Changing a minibinder against a bacterial TIGR01741 family protein

The binder covers a broad surface of its target, a bacterial TIGR01741 family protein. Exposed strand edges offer backbone hydrogen bonds, neighboring helices present aromatic and aliphatic side chains, and charged residues lie among them. The binder meets this surface with helices and a pair of strands.

Target sequence: MEEVKYSLIILNSDELNYYTDIPKEYNISVQVFDDLWMDLYDLFEELRNLFKEEGLEPWTSCEFDFTREGKLKVSFDYIDWINSEFGQVGRQNYYKYRKFGILPETEYEINKVKEIEQYIKEQDEAEL

Starting binder: MNLLELDNPEILKKAIEIVEELGEIFGFDDFDYFYVRVEFRDKDIEFIFVPPKDVKDLLEALKQ

Every structure and effect on binding here is computed, not measured in an experiment. All changes are in the binder, and each mutant is built from and compared with the current lead, initially the starting design.

Mutant 1 combines Arg41Asn and Phe47Leu. Arg41 touches target Ile82 and hydrogen-bonds to Asn83, while Phe47 sits among target Leu8, Trp37, Leu40, Tyr41 and Phe44. This binder is predicted to stick about as well as the current lead, which stays. Asn41 keeps only Ile82, and Leu47 retains Leu8, Trp37, Phe44 and its backbone pairing. A smaller hydrophobic side chain apparently suffices at position 47.

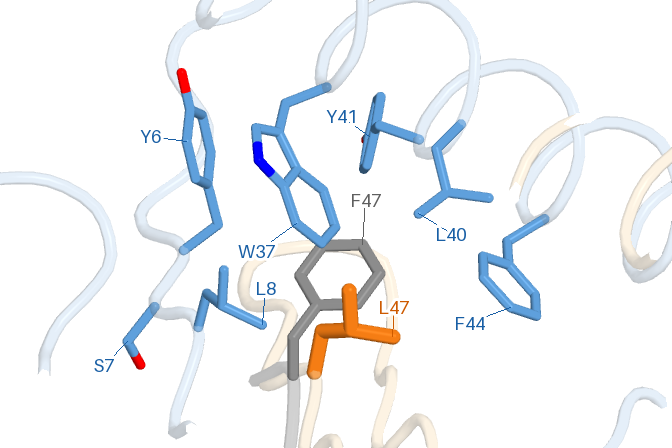
Phe47Leu is shown with the old side chain gray, the new one orange and target residues, including Leu8, Trp37 and Phe44, blue. These views use one predicted model apiece and draw its polar contacts as dashes; the description keeps to bonds found in a majority of the models.

Mutant 2 carries Lys14Phe and Tyr35His. Lys14, on the second helix, forms a salt bridge with target Glu46, and Tyr35, on the first strand, touches target Leu11, Glu63 and Lys99. In predicted binding, the pair is a step backward. Phe14 adds target Leu43 but loses the salt bridge, while His35 leaves Leu11 and hydrogen-bonds to target Asp65 instead of Glu63. Either trade could be responsible.

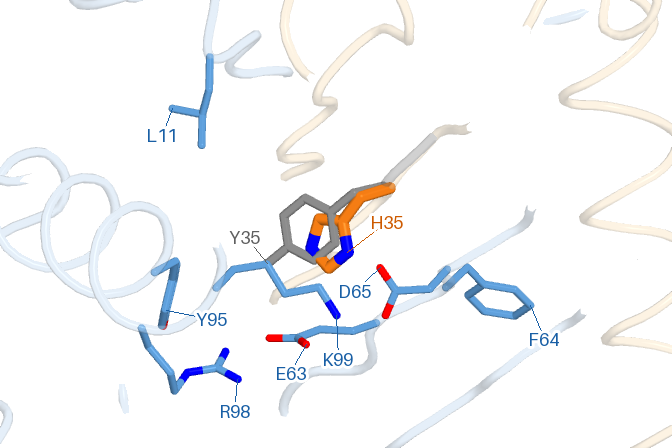
Tyr35His is shown beside target Leu11, Glu63, Asp65 and Lys99.

Mutant 3 pairs Glu21Asn with Leu62Gly. Glu21, on the second helix, lies against target Leu36, Leu40 and Leu43, close to Asp39. Leu62, on the third helix, touches target Phe100. Together the changes tend to improve computed binding, making this the current lead. Asn21 keeps Leu40 and Leu43, and Gly62 hardly reaches the target. Removing a negative charge beside Asp39 plausibly helps, though neither change is tested alone.

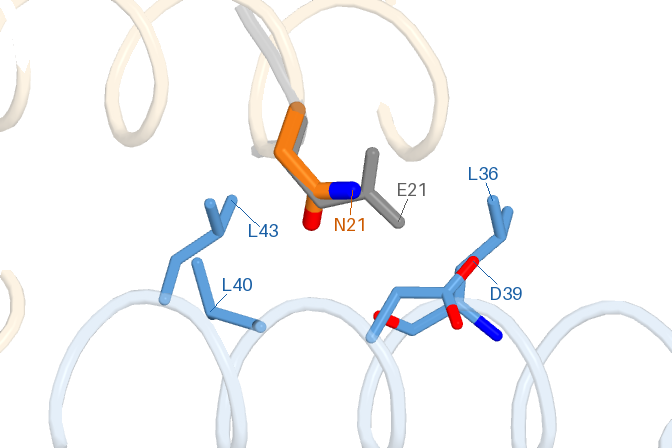
Glu21Asn appears with target Leu36, Asp39, Leu40 and Leu43.

Mutant 4 introduces Phe47Tyr and Gln64Asn. Phe47, on the second strand, occupies the hydrophobic patch around target Trp37 and Phe44, while the terminal Gln64 has no lasting contact. The binder bearing both is predicted to stick better and becomes the current lead. Tyr47 is modelled against target Leu8, Ile82 and Gln88, without the earlier backbone pairing. Its hydroxyl may suit this more polar setting, but the contacts do not clearly explain the gain or assign it to one change.

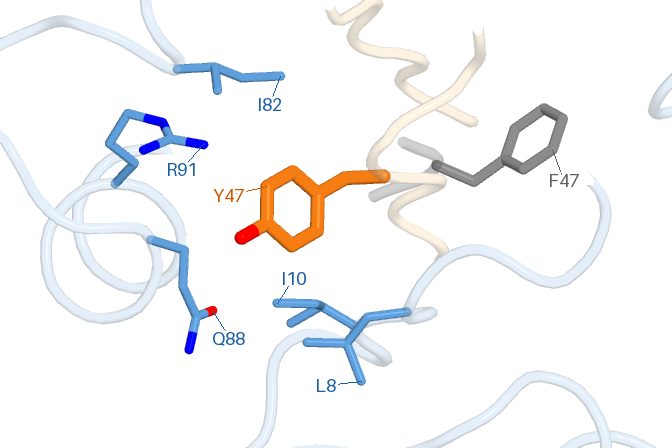
Phe47Tyr is shown near target Leu8, Ile82 and Gln88, with the old binder laid onto the new pose.

Mutant 5 is Pro51Asn. Pro51, just past the second strand, touches target Phe100 and hydrogen-bonds through its backbone to target Tyr26. For modelled binding, the change is a setback. Asn51 also bonds to Tyr26 but leaves Phe100, suggesting that proline's nonpolar ring, or its stiffness, serves this loop better.

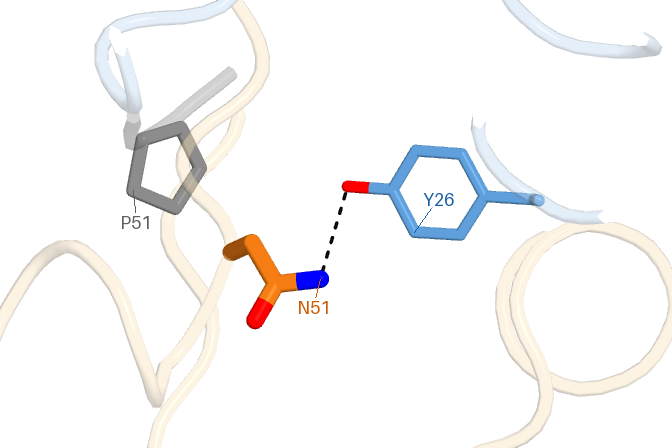
Pro51Asn is shown beside target Tyr26, with the old binder overlaid on the new pose.

Mutant 6 combines Leu22Ile and Ile45Ser. The helical Leu22 touches target Leu40 and Phe66. Ile45, on the second strand, rests against target Tyr41 and Glu45, with backbone hydrogen bonds to Ser7 and Tyr41. This pair tends to worsen predicted binding. Ile22 keeps only Leu40, Ser45 makes no stable contact, and the binder shifts. A lost hydrophobic anchor on the strand is a likely cause, although the helix change may contribute.

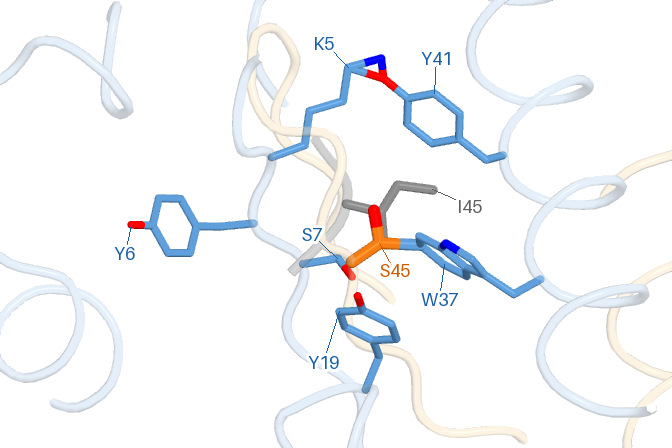
Ile45Ser appears near target Tyr6, Ser7 and Tyr41, with the old binder superimposed on the new pose.

Mutant 7 carries Ile25Glu and Phe34Ala. Ile25, on the second helix, nestles among target Phe33, Leu36, Trp37 and Leu40, and Phe34 pairs its backbone with target Phe66. This binder is expected to hold less well than the current lead. Glu25 retains only Leu36 and the pose moves, though Ala34 still engages Phe66. A carboxylate probably suits that oily patch poorly, and removing the ring at position 34 may add to the cost.

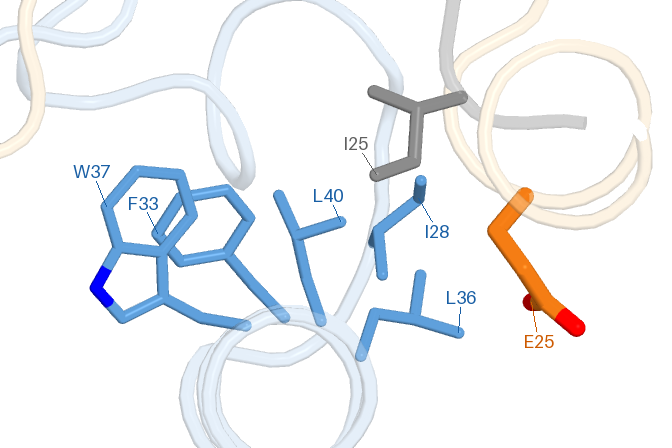
Ile25Glu is shown with target Phe33, Leu36, Trp37 and Leu40.

Mutant 8 is Val50Gln. Val50 ends the second strand and touches target Leu11. In predicted binding, this is a large step backward. Gln50 finds no steady partner, the binder repositions, and its Met1 loses backbone pairing with target Phe76. Valine is compact, nonpolar and well suited to strands, so it may hold an alignment that flexible, polar glutamine cannot.

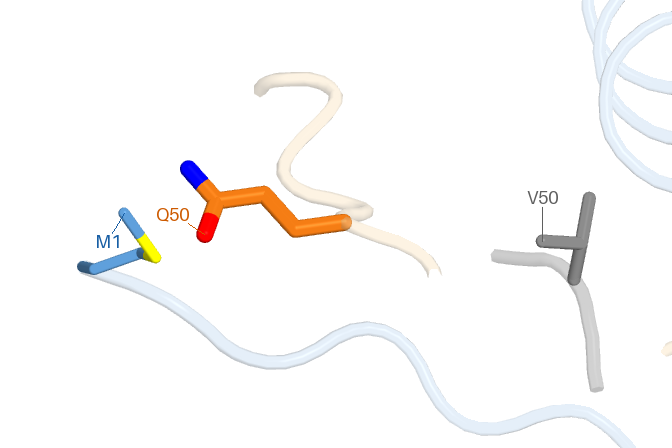
Val50Gln is shown with target Met1, the old binder laid onto the new pose.

Mutant 9 is Phe28Ile. Phe28, in the loop after the second helix, leans on target Phe66. The change tends to leave computed binding alone and is not kept. Isoleucine reaches the same partner, so this contact seems not to require an aromatic ring.

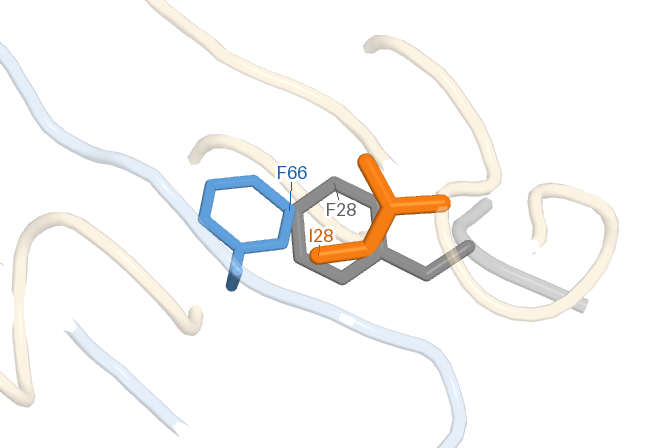
Phe28Ile appears beside target Phe66.

Mutant 10 pairs Ala15Ser with Phe31Leu. The helical Ala15 faces target Phe64, and the loop residue Phe31 touches target Tyr26. The binder bearing both is predicted to stick about as well as the current lead, which is retained. Ser15 still meets Phe64, probably because it is similarly small. Leu31 only grazes target Arg68, suggesting that the ring's contact with Tyr26 is dispensable.

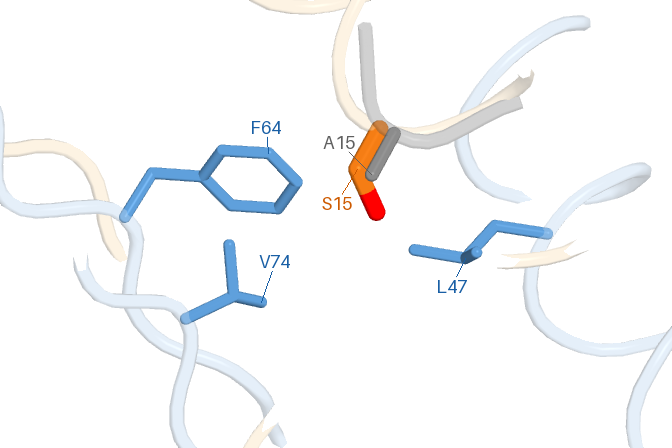
Ala15Ser is shown among target Leu47, Phe64 and Val74.

Mutant 11 is Tyr33Glu. Tyr33, just before the first strand, hydrogen-bonds to target Asp65 and touches Phe100. In modelled binding, the change is an improvement, and this mutant becomes the current lead. Glu33 lies against target Thr67 and Arg68 and hydrogen-bonds to the Arg68 backbone. That bond, perhaps helped by the nearby positive charge, may secure the loop. Binder Lys43 also gains backbone pairing with target Lys5.

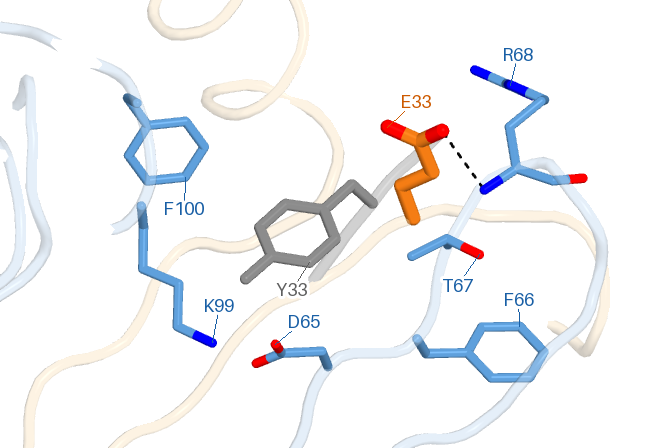
Tyr33Glu appears with target Asp65, Thr67, Arg68 and Phe100.

Mutant 12 is Arg41Asn alone. Arg41, at the end of the first strand, touches target Ile82 and Asn83. The change tends to make little difference to predicted binding, so the current lead stands. As in mutant 1, Asn41 keeps only Ile82, which implies that arginine's reach and charge add little here.

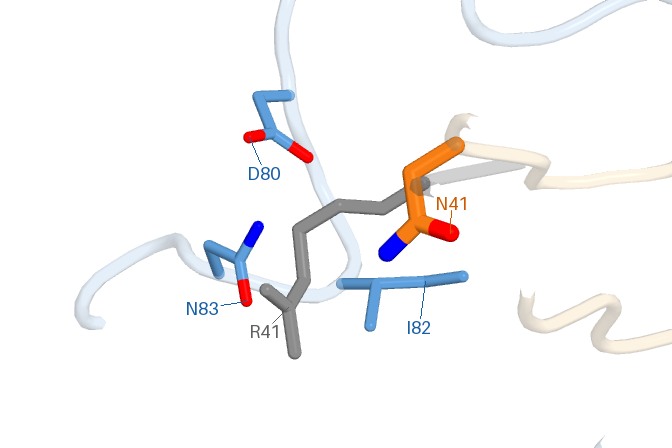
Arg41Asn is shown near target Asp80, Ile82 and Asn83.

Mutant 13 is Arg37Val. Arg37, midway along the first strand, forms salt bridges with target Glu63 and Asp77, hydrogen-bonds to Ser61 and touches Tyr95, with target Arg98 nearby. This binder is predicted to stick worse than the current lead. Val37 still touches Glu63 and Tyr95 but makes none of the polar bonds. Their loss apparently outweighs any relief from repulsion by Arg98.

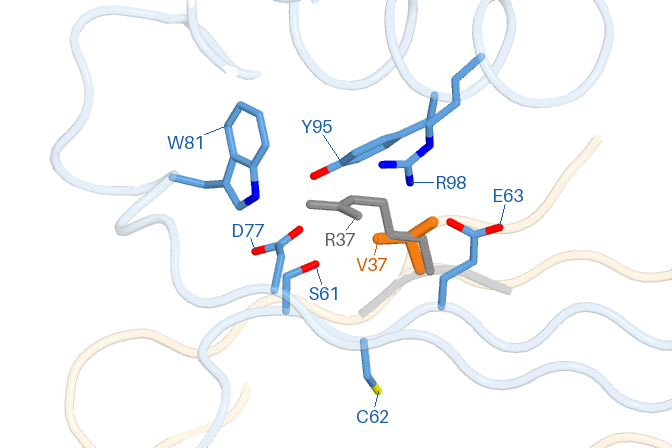
Arg37Val appears among target Ser61, Glu63, Asp77, Tyr95 and Arg98.

Mutant 14 combines Phe26Leu and Phe40Met. Phe26, ending the second helix, touches target Ile22 and Tyr26. Phe40, on the first strand, sits among target Tyr41, Glu45, Arg48 and Trp59. In computed binding, the pair is a step down from the current lead. Leu26 loses Ile22, while Met40 keeps its neighbors and adds target Phe44. Flat, rigid rings may fill these sites better, but the two effects cannot be separated.

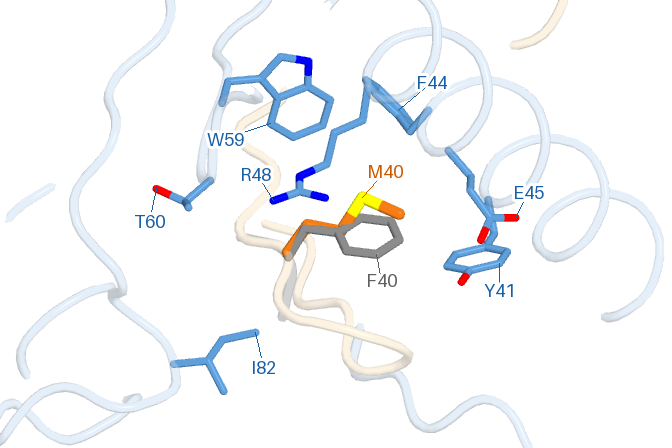
Phe40Met is shown with target Tyr41, Phe44, Arg48 and Trp59.

Mutant 15 is Asn2Gln. Asn2, on the first helix, touches target Ser75. The change tends to leave predicted binding where it is and is not carried forward. Gln2 merely brushes target Ser75 and Phe76, consistent with a peripheral position that contributes little.

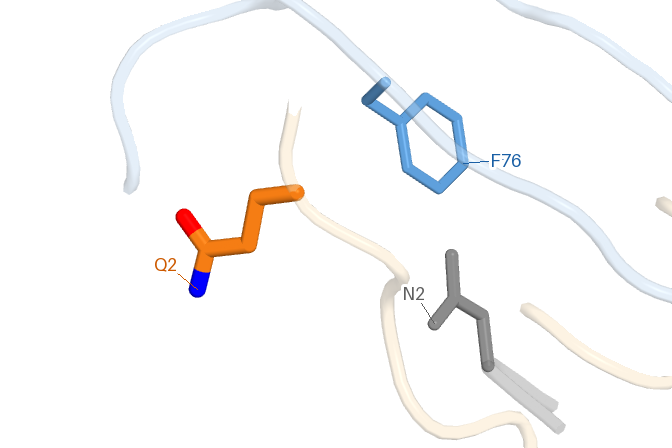
Asn2Gln appears near target Phe76, with the old binder overlaid on the new pose.

Mutant 16 is Phe49Ser. Phe49, on the second strand, sets its ring among target Leu8, Ile10, Trp37 and Leu40 and pairs its backbone with Ile9 and Leu11. The binder bearing serine is expected to hold less well than the current lead. Ser49 has only a glancing contact with Ile9. The backbone bonds vanish along with the ring, suggesting that hydrophobic burial keeps this stretch of strand in place.

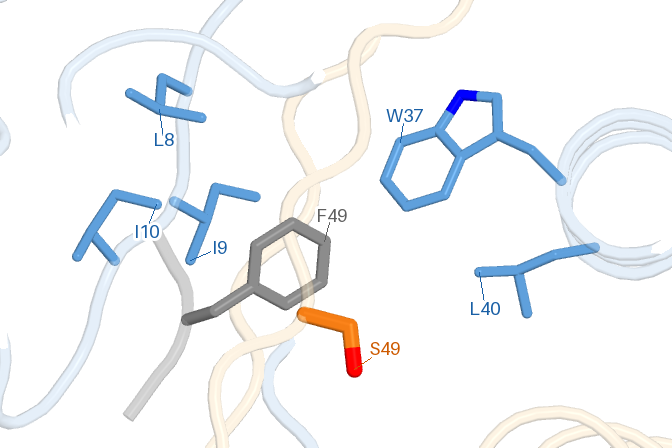
Phe49Ser is shown with target Leu8, Ile10, Trp37 and Leu40.

Mutant 17 carries Ile48Tyr and Glu60Phe. Ile48, on the second strand, touches target Leu11, Gln92 and Tyr95, while Glu60, on the third helix, has no lasting contact. In predicted binding, the pair falls far behind the current lead. Yet Tyr48 adds target Ile9 and Arg91, and Phe60 reaches target Tyr26 and Ile28. The added bulk may disturb the fit elsewhere, since the binder's second helix loses contacts with target Leu36 and Leu43.

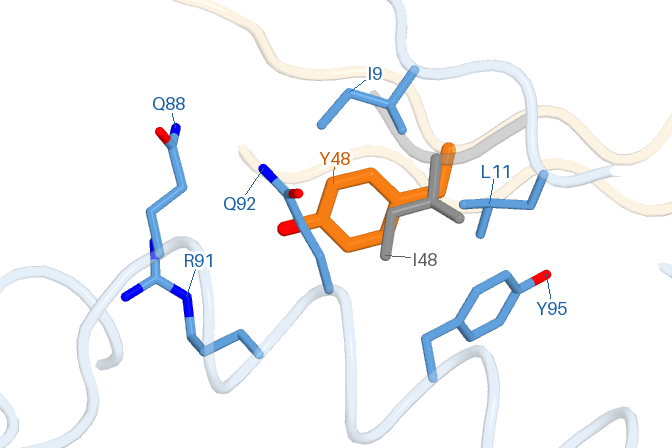
Ile48Tyr appears among target Ile9, Leu11, Arg91, Gln92 and Tyr95.

Mutant 18 pairs Glu46Arg with Glu60Phe. Glu46, on the second strand, touches target Ser7 and Ile82 and forms a salt bridge with Arg91, while Glu60 has no steady target partner. These changes tend to worsen modelled binding. The binder shifts, Arg46 ends up by target Leu11 and Asn12, and Phe60 makes no stable contact. Charge reversal beside Arg91 is a plausible cause, but Glu60Phe is never tested alone and may share the blame.

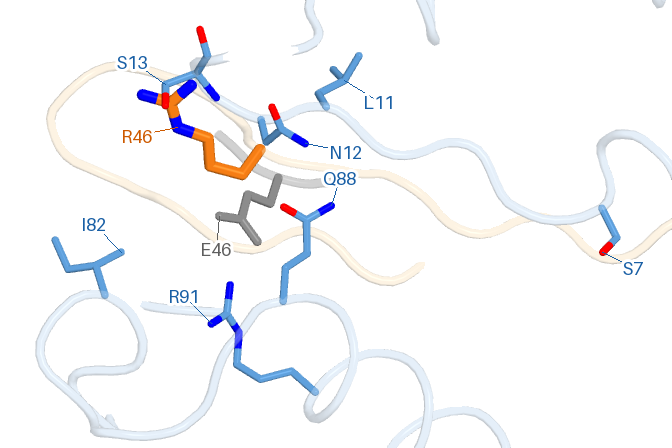
Glu46Arg is shown with target Leu11, Asn12, Ile82 and Arg91.

The best design overall is mutant 11, which carries Glu21Asn, Tyr33Glu, Phe47Tyr, Leu62Gly and Gln64Asn. It is predicted to bind far better than the starting design, and its interface is modelled with confidence.

Final binder: MNLLELDNPEILKKAIEIVENLGEIFGFDDFDEFYVRVEFRDKDIEYIFVPPKDVKDLLEAGKN

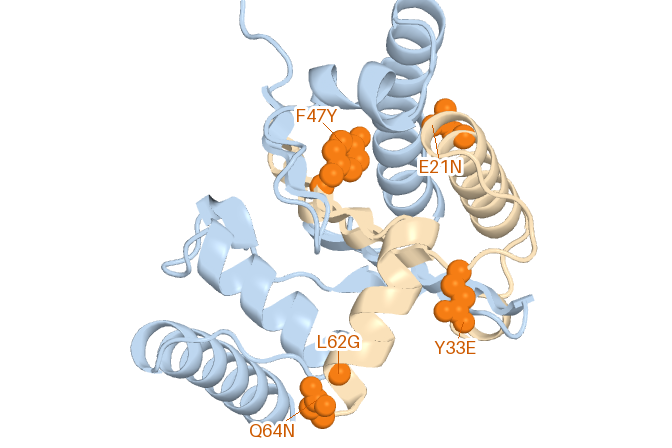
The whole final complex shows the target in pale blue and the binder in pale orange, with side chains that differ from the start as orange spheres.

The predictions favor a binder whose strands pair with both target edges, Lys5 to Leu11 and Thr60 to Phe66, supported by hydrophobic side chains. Single changes argue for the binder's large Phe49, compact Val50 and adjoining Pro51. Paired changes suggest, less firmly, keeping isoleucine at 25, 45 and 48 and aromatic rings at 26 and 40. Position 47 is more tolerant and its placement less certain: in the final model, Tyr47 lies back against target Trp37, Leu40 and Phe44.

Among polar residues, the predictions favor matching the local charge. That means arginine at binder position 37 for target Glu63 and Asp77, and glutamate at 33 beside target Arg68. It probably also means lysine at 14 for target Glu46, glutamate at 46 for target Arg91, and a neutral residue at 21 near target Asp39. Binder positions 2, 15, 28, 31 and 41 accept the substitutions tried. What the predictions discourage is putting polar side chains at the hydrophobic anchors, breaking these charge pairs, or adding aromatic bulk at 48 and 60 together.